# Engineering a nanobody against Mediator subunit 31

The target is Mediator of RNA polymerase II transcription subunit 31 from Kluyveromyces lactis.

Target sequence: MSQQASTELTIEEGELPTRFEIELEFVQSLANIPYVTYLLTQLQLWQDPKFKRYLKYLEYWHEPEYAQCIVYPNSLFVLKLLNTLFEGSTVNENGVLEGCEHVPRILQTQGTQWMNEMVERWRE

Starting nanobody, numbered sequentially along the chain: QLQLVESGGGLVQAGGSLRLSCTASGSVANMGWFRQGPGKEREFVAVIFGGGPNPYYVDSVKGRFTISRDNAKNTLYLQMNSLKSEDTAVYYCAAASDYDSGPEYWGKGTRVTVSS

Co-folded model of the target and the binder:
């Protein structure tokens, strides 16, 4: 009879990302307009009340101590744009958002305008 | 309430280098550099938005100047290489606490003189 020796490896549990790191990664991903468009259209998030609440919760990333950590500053513009577009929506009887069908189209047309506007504000 | 304090200005020969620093008394979203040469209007030099790796520069300094931030120290830097007499100016640090604002706060400036 053969018996395999078992070796237990210790795995360091402290390698999991923190909530801060997860949220930072997500906020920065908003600068990727094709990715956000995929989330909105293919995963139906444009009508998801939970997604609306999550974006609203993330608005604290506009505060200076959080904003200074953002390496893709267009992400904060996209966060603000999405929250603005969702602001007038309401949950209907089927539990989905109503009045925000235009969100993916507006994101695609306006999602990259911020950098030119901010450069102009700093040049003046 | 927010204060910006520049340092690192001085006299340098053309072709030389200087590094400017600006320390903010609190966290700010955006930081940048402006300059005012003798008899000229104040002009934009460079800006960093948030902690971004993609700063913006005026064309006349591209490839010679590098802007950077150290968020742990609330400090903005301007590394100036290959200096020219045209770079002679008072250099001002500017900052905004809101990410979507233009410059709101200004330092008193630090003098840079580039001699031939």
């Amino acid at each position: 009879m053969s018996q395999q020796a078992s070796t237990e490896l210790t795995i360091e549990e402290g390698e999991l990302p923190t909530r801060f790191e997860i949220e930072l990664e997500f906020v920065q991903s908003l600068a990727n307009i094709p990715y956000v468009t995929y989330l909105l259209t293919q995963l139906q998030l444009w009508q998801d009340p939970k997604f609306k609440r999550y974006l609203k919760y993330l608005e604290y990333w506009h505060e200076p101590e959080y904003a200074q950590c953002i390496v893709y500053p267009n992400s904060l513009f996209v966060l603000k744009l999405l929250n603005t577009l969702f602001e007038g929506s309401t949950v209907n009887e089927n539990g989905v958002l109503e009045g925000c069908e235009h969100v993916p189209r507006i994101l695609q047309t306006q999602g990259t305008q911020w950098m030119n506007e901010m450069v102009e504000r700093w040049r003046e | 309430q927010l204060q910006l304090v520049e340092s690192g200005g001085g006299l340098v020969q053309a072709g030389g280098s200087l590094r400017l620093s600006c320390t903010a008394s609190g966290s700010v979203a955006n930081m940048g550099w402006f300059r005012q040469g003798p008899g000229k209007e104040r002009e934009f030099v460079a800006v960093i938005f948030g902690g971004g790796p993609n700063p913006y520069y005026v064309d006349s300094v591209k490839g010679r100047f590098t802007i950077s931030r150290d968020n742990a120290k609330n400090t903005l830097y301007l590394q100036m290489n290959s200096l020219k007499s045209e770079d002679t100016a008072v250099y001002y640090c500017a900052a905004a606490s809101d990410y979507d604002s233009g410059p709101e706060y200004w330092g008193k400036g630090t003098r840079v003189t580039v001699s031939s």

All structures and binding outcomes here are computed predictions, and none has been checked by experiment.

## Around target P64, I70 and M115

The first mutation, S97K in the nanobody's third binding loop (CDR3), makes predicted binding slightly stronger. The short serine only grazes target P64, whereas lysine packs against it. Lysine has a long hydrocarbon stem beneath its charge, and contact between that stem and the proline ring may explain the small gain. This mutant becomes the baseline, the design on which the next mutation is made and against which it is judged.

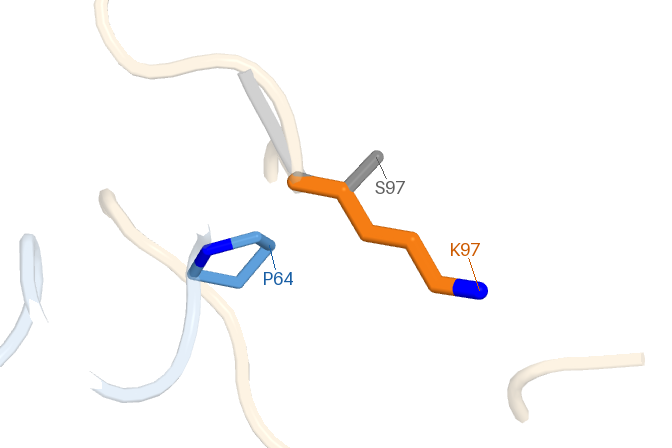
S97K beside target P64, with the old side chain in gray, the new one in orange and the target in blue. In every panel, a dashed line is a polar contact in that particular model; the text counts only contacts that most of the models share.

Y56S, at the end of the binder's CDR2, scores level with the baseline and is not kept. Tyrosine lies against target M115 and V119. Serine gives up M115, retains V119 and forms a hydrogen bond to target R123, as does the backbone of binder Y57. The new polar contacts may offset the lost packing.

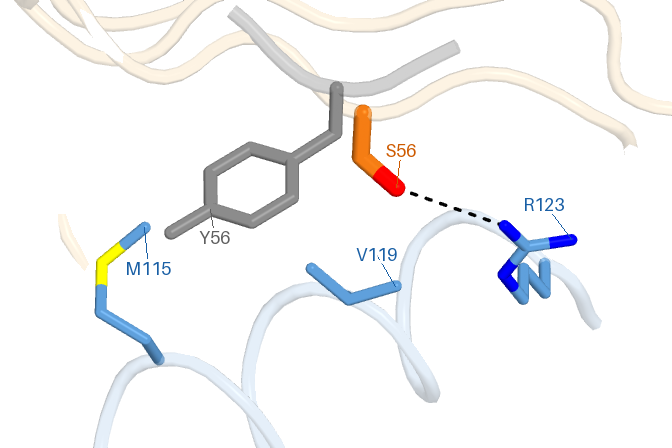
Y56S with target M115, V119 and R123.

In CDR1, V28W leaves predicted binding about the same, so valine stays. Both residues merely brush target P64 and Q68. The larger hydrophobic side chain apparently adds little because it finds no more of the target to rest on.

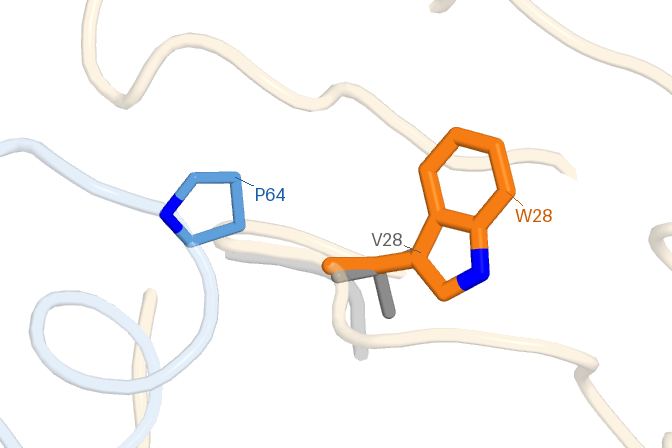
V28W near target P64.

With Y56W, predicted binding is weaker, and the mutation is dropped. Tryptophan contacts target M115 and V119 just as tyrosine does, but the nanobody shifts its position. Binder S27 leaves target P64 and E65, and binder F49 exchanges target P73 for F77. The bulkier ring may fit only at the cost of disturbing the rest of the interface.

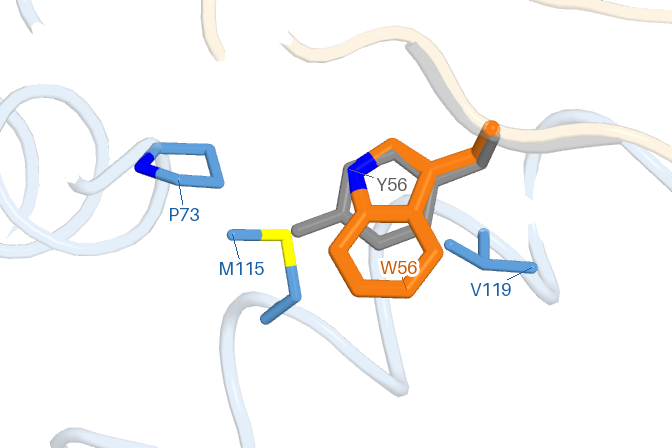
Y56W with target P73, M115 and V119, the old binder superimposed on the new pose.

G52I, within CDR2, scores far below the baseline and is discarded. The backbone of glycine hydrogen-bonds to the backbone of target I70. With isoleucine, the nanobody cannot be placed reliably on the target, so there are no new contacts to interpret. Glycine permits close approaches and backbone angles that a β-branched residue resists, and this loop probably depends on that freedom.

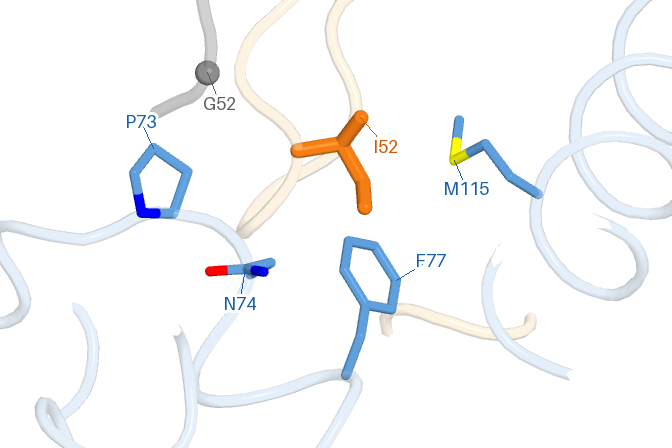
G52I with target P73, N74, F77 and M115, the old binder superimposed on the new pose.

Further along CDR2, P55T gives slightly weaker predicted binding, and proline is retained. Neither residue makes lasting contact with the target, so the effect is probably indirect. Binder N54 gains contacts with target V71 and P73, while binder F49, A94 and Y99 lose target V119, W122 and F77, respectively. Proline's rigid ring may help to hold the loop in shape.

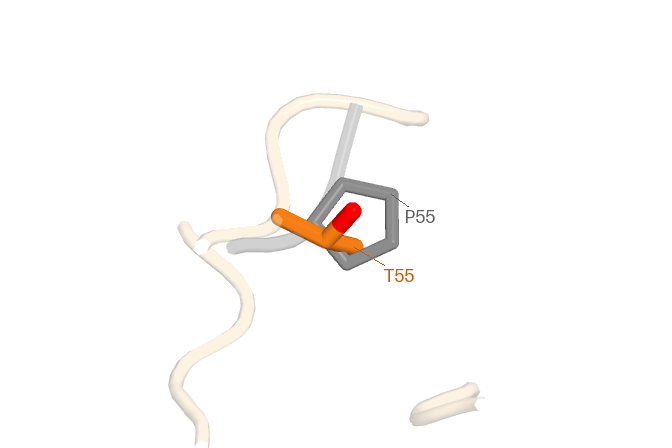
P55T, with no target residue near enough to be drawn.

## The target surface from H62 to K80

The CDR3 mutation D100F makes predicted binding stronger. Aspartate forms a salt bridge with target K80. Phenylalanine sacrifices that bridge but packs against target H62, L76, F77 and K80, while the backbone hydrogen bond to target R121 survives. The neighboring binder residue, Y99, loses its contact with F77.

An exposed salt bridge is often worth little, because water solvates both partners well. Despite its lysine, this patch seems better served by a ring that covers its nonpolar surface. F100 joins K97 in the baseline.

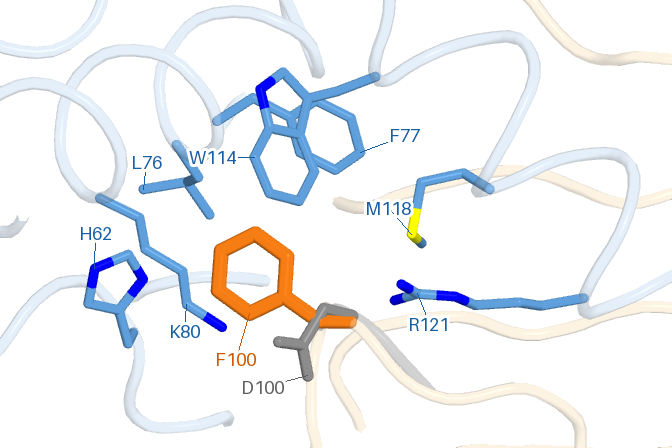
D100F among target H62, L76, F77, K80, W114, M118 and R121.

N54Y, in CDR2, scores slightly below the baseline and is set aside. Asparagine has no consistent partner, whereas tyrosine settles against target V71 and P73. However, binder P53 and F49 lose their respective contacts with those same residues, and binder N71 no longer packs against target Q68. The new ring appears to displace existing contacts more than it adds to them.

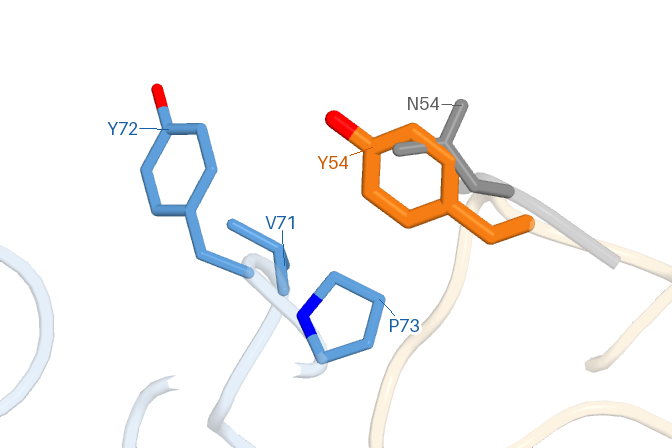
N54Y with target V71, Y72 and P73.

Predicted binding is essentially unchanged by V28Y in CDR1, which is not carried forward. Tyrosine, like valine and tryptophan before it, only skims target P64 and Q68. This position seems too peripheral for an aromatic ring to matter.

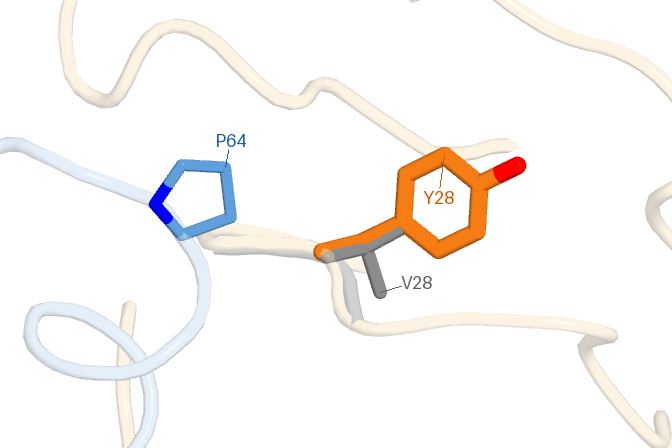
V28Y near target P64.

The CDR3 mutant F100Y scores on a par with the baseline, so phenylalanine remains. Tyrosine adds hydrogen bonds to target H62 and to the backbone of L76 and F77, and it trades packing on L76 for packing on M118. A hydroxyl must shed water to enter an interface, and the new bonds may do no more than repay that cost.

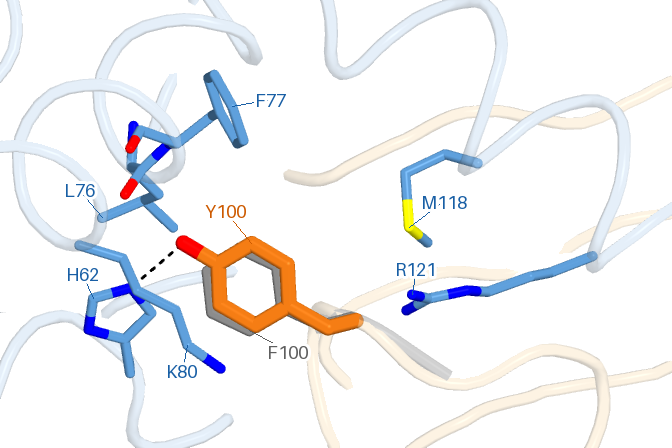
F100Y among target H62, L76, F77, K80, M118 and R121.

## Around target W122

G32A, just after CDR1, makes no appreciable difference to predicted binding and is not adopted. Glycine scarcely reaches target W122, while alanine's methyl group rests against it. Binder A96 also gains contact with W122, but binder A94 loses it. The packing around this already well-surrounded tryptophan seems to be rearranged without being improved.

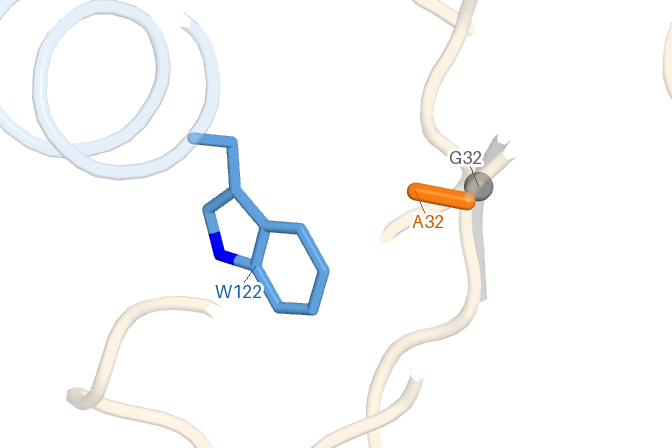
G32A beside target W122.

The adjacent mutation M31S also scores about even with the baseline, and methionine stays. Both residues have only marginal contact with target W122. Elsewhere, binder F44 and A94 lose W122 while binder Y99 regains target F77, changes that may roughly cancel.

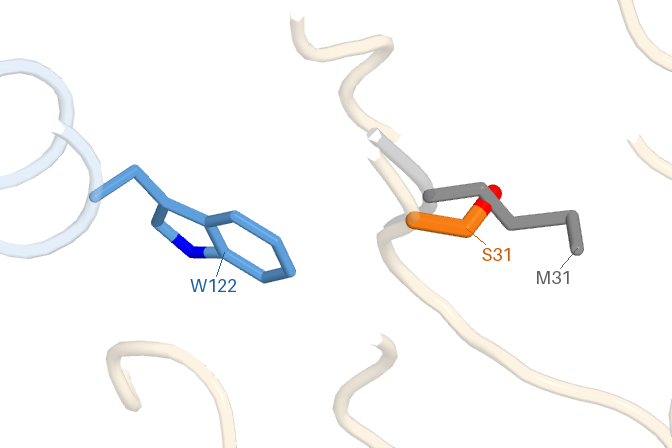
M31S near target W122.

## CDR3 between target P73 and W122

Y99W, in CDR3, leaves predicted binding where it was and is not retained. In the current baseline, tyrosine packs against target P73 and L76 and hydrogen-bonds to the P73 backbone. Tryptophan preserves these interactions and also reaches target A67, I70 and W114, while binder A94 loses target W122. The contacts do not clearly explain why the broader footprint brings no gain.

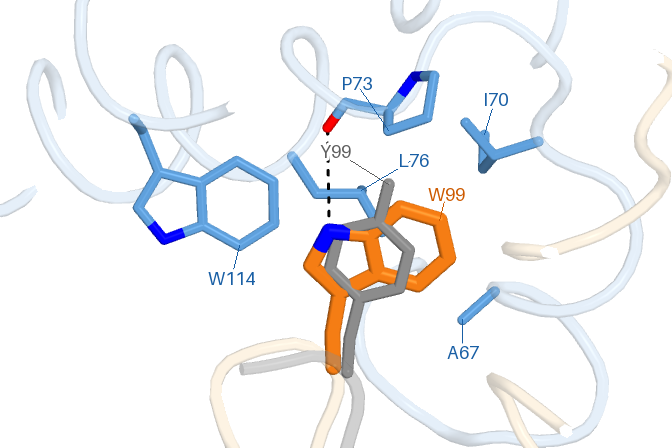
Y99W with target A67, I70, P73, L76 and W114.

S101G, in the same loop, scores slightly above the baseline and is carried forward with K97 and F100. Either residue hydrogen-bonds to target W122 through its own backbone, so the bond does not need the serine side chain. Binder Y99 gains contact with target M118. Glycine's flexibility may let the loop settle a little more comfortably.

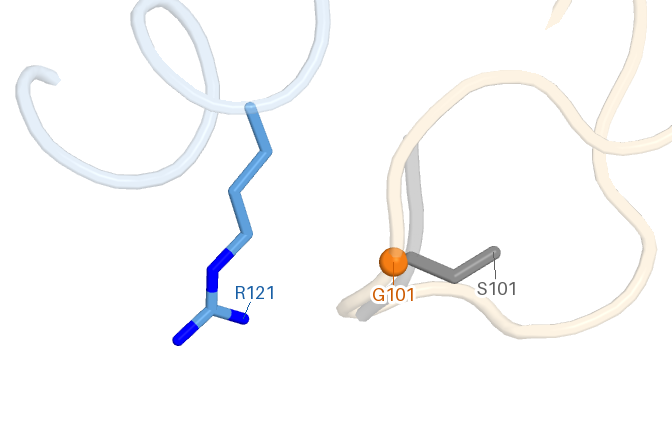
S101G near target R121.

Predicted binding is stronger with Y99F, which enters the baseline. Removing the hydroxyl eliminates the hydrogen bond to the backbone of target P73. The ring still packs against target P73 and L76, and now meets W114 in place of M118. Tyrosine and tryptophan both bring a polar group to this site and perform alike, which suggests that a wholly nonpolar ring suits it better than a hydrogen bond donor does.

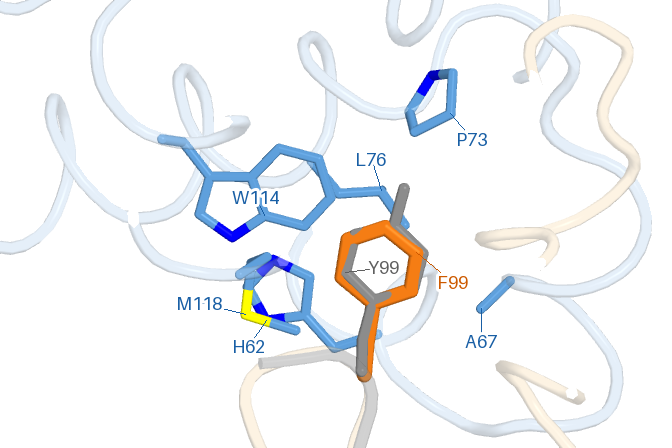
Y99F among target H62, A67, P73, L76, W114 and M118.

F100Y, now flanked by binder F99 and G101, scores slightly below the baseline and is dropped. Tyrosine hydrogen-bonds to target H62 and the L76 backbone, again exchanging packing on L76 for M118, but its earlier bond to the F77 backbone is absent. Binder F49 loses target M115, and binder A96 loses target W122. The hydroxyl that broke even before may now fall just short of paying for its burial.

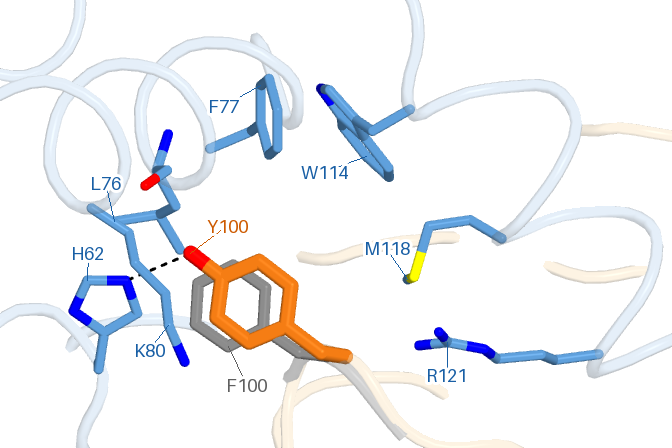
F100Y among target H62, L76, F77, K80, W114, M118 and R121.

## The interface as a whole

The best design combines S97K, Y99F, D100F and S101G, all in CDR3. Its predicted binding is far stronger than that of the starting nanobody, although confidence in the modelled interface is only moderate.

Final sequence: QLQLVESGGGLVQAGGSLRLSCTASGSVANMGWFRQGPGKEREFVAVIFGGGPNPYYVDSVKGRFTISRDNAKNTLYLQMNSLKSEDTAVYYCAAAKDFFGGPEYWGKGTRVTVSS

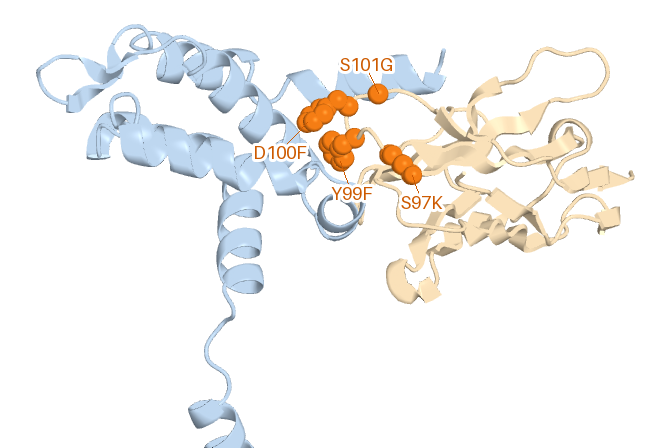
The final complex, with the target in pale blue, the binder in pale orange and the side chains that differ from the start as orange spheres.

The predictions favor nonpolar aromatic rings at binder positions 99 and 100, where phenylalanines together cover target H62, P73, L76, F77, K80 and W114. Smaller benefits come from lysine at 97, which reaches target P64, and glycine at 101. The backbone of binder residues 100 and 101 supplies hydrogen bonds to target R121 and W122.

Much of the remaining interface is present from the start. Binder N30, F34, F44, V47, F49 and P103 surround target W122, and F49 also spans target P73, W114, M115, M118 and V119. None of these binder positions is mutated, so their importance is inferred from contacts alone. In CDR2, G51 pairs with the backbone of target Q68 and I70, while Y56 covers target M115 and V119.

The predictions favor keeping glycine at binder position 52, where isoleucine is very costly, and, more mildly, proline at 55. They argue against tryptophan at 56 and, less firmly, tyrosine at 54. They offer no reward for extra bulk at 28 or for a hydroxyl on the ring at 100. On this surface, an added contact appears to help only when it outweighs both the packing it displaces and the cost of burying any polar group.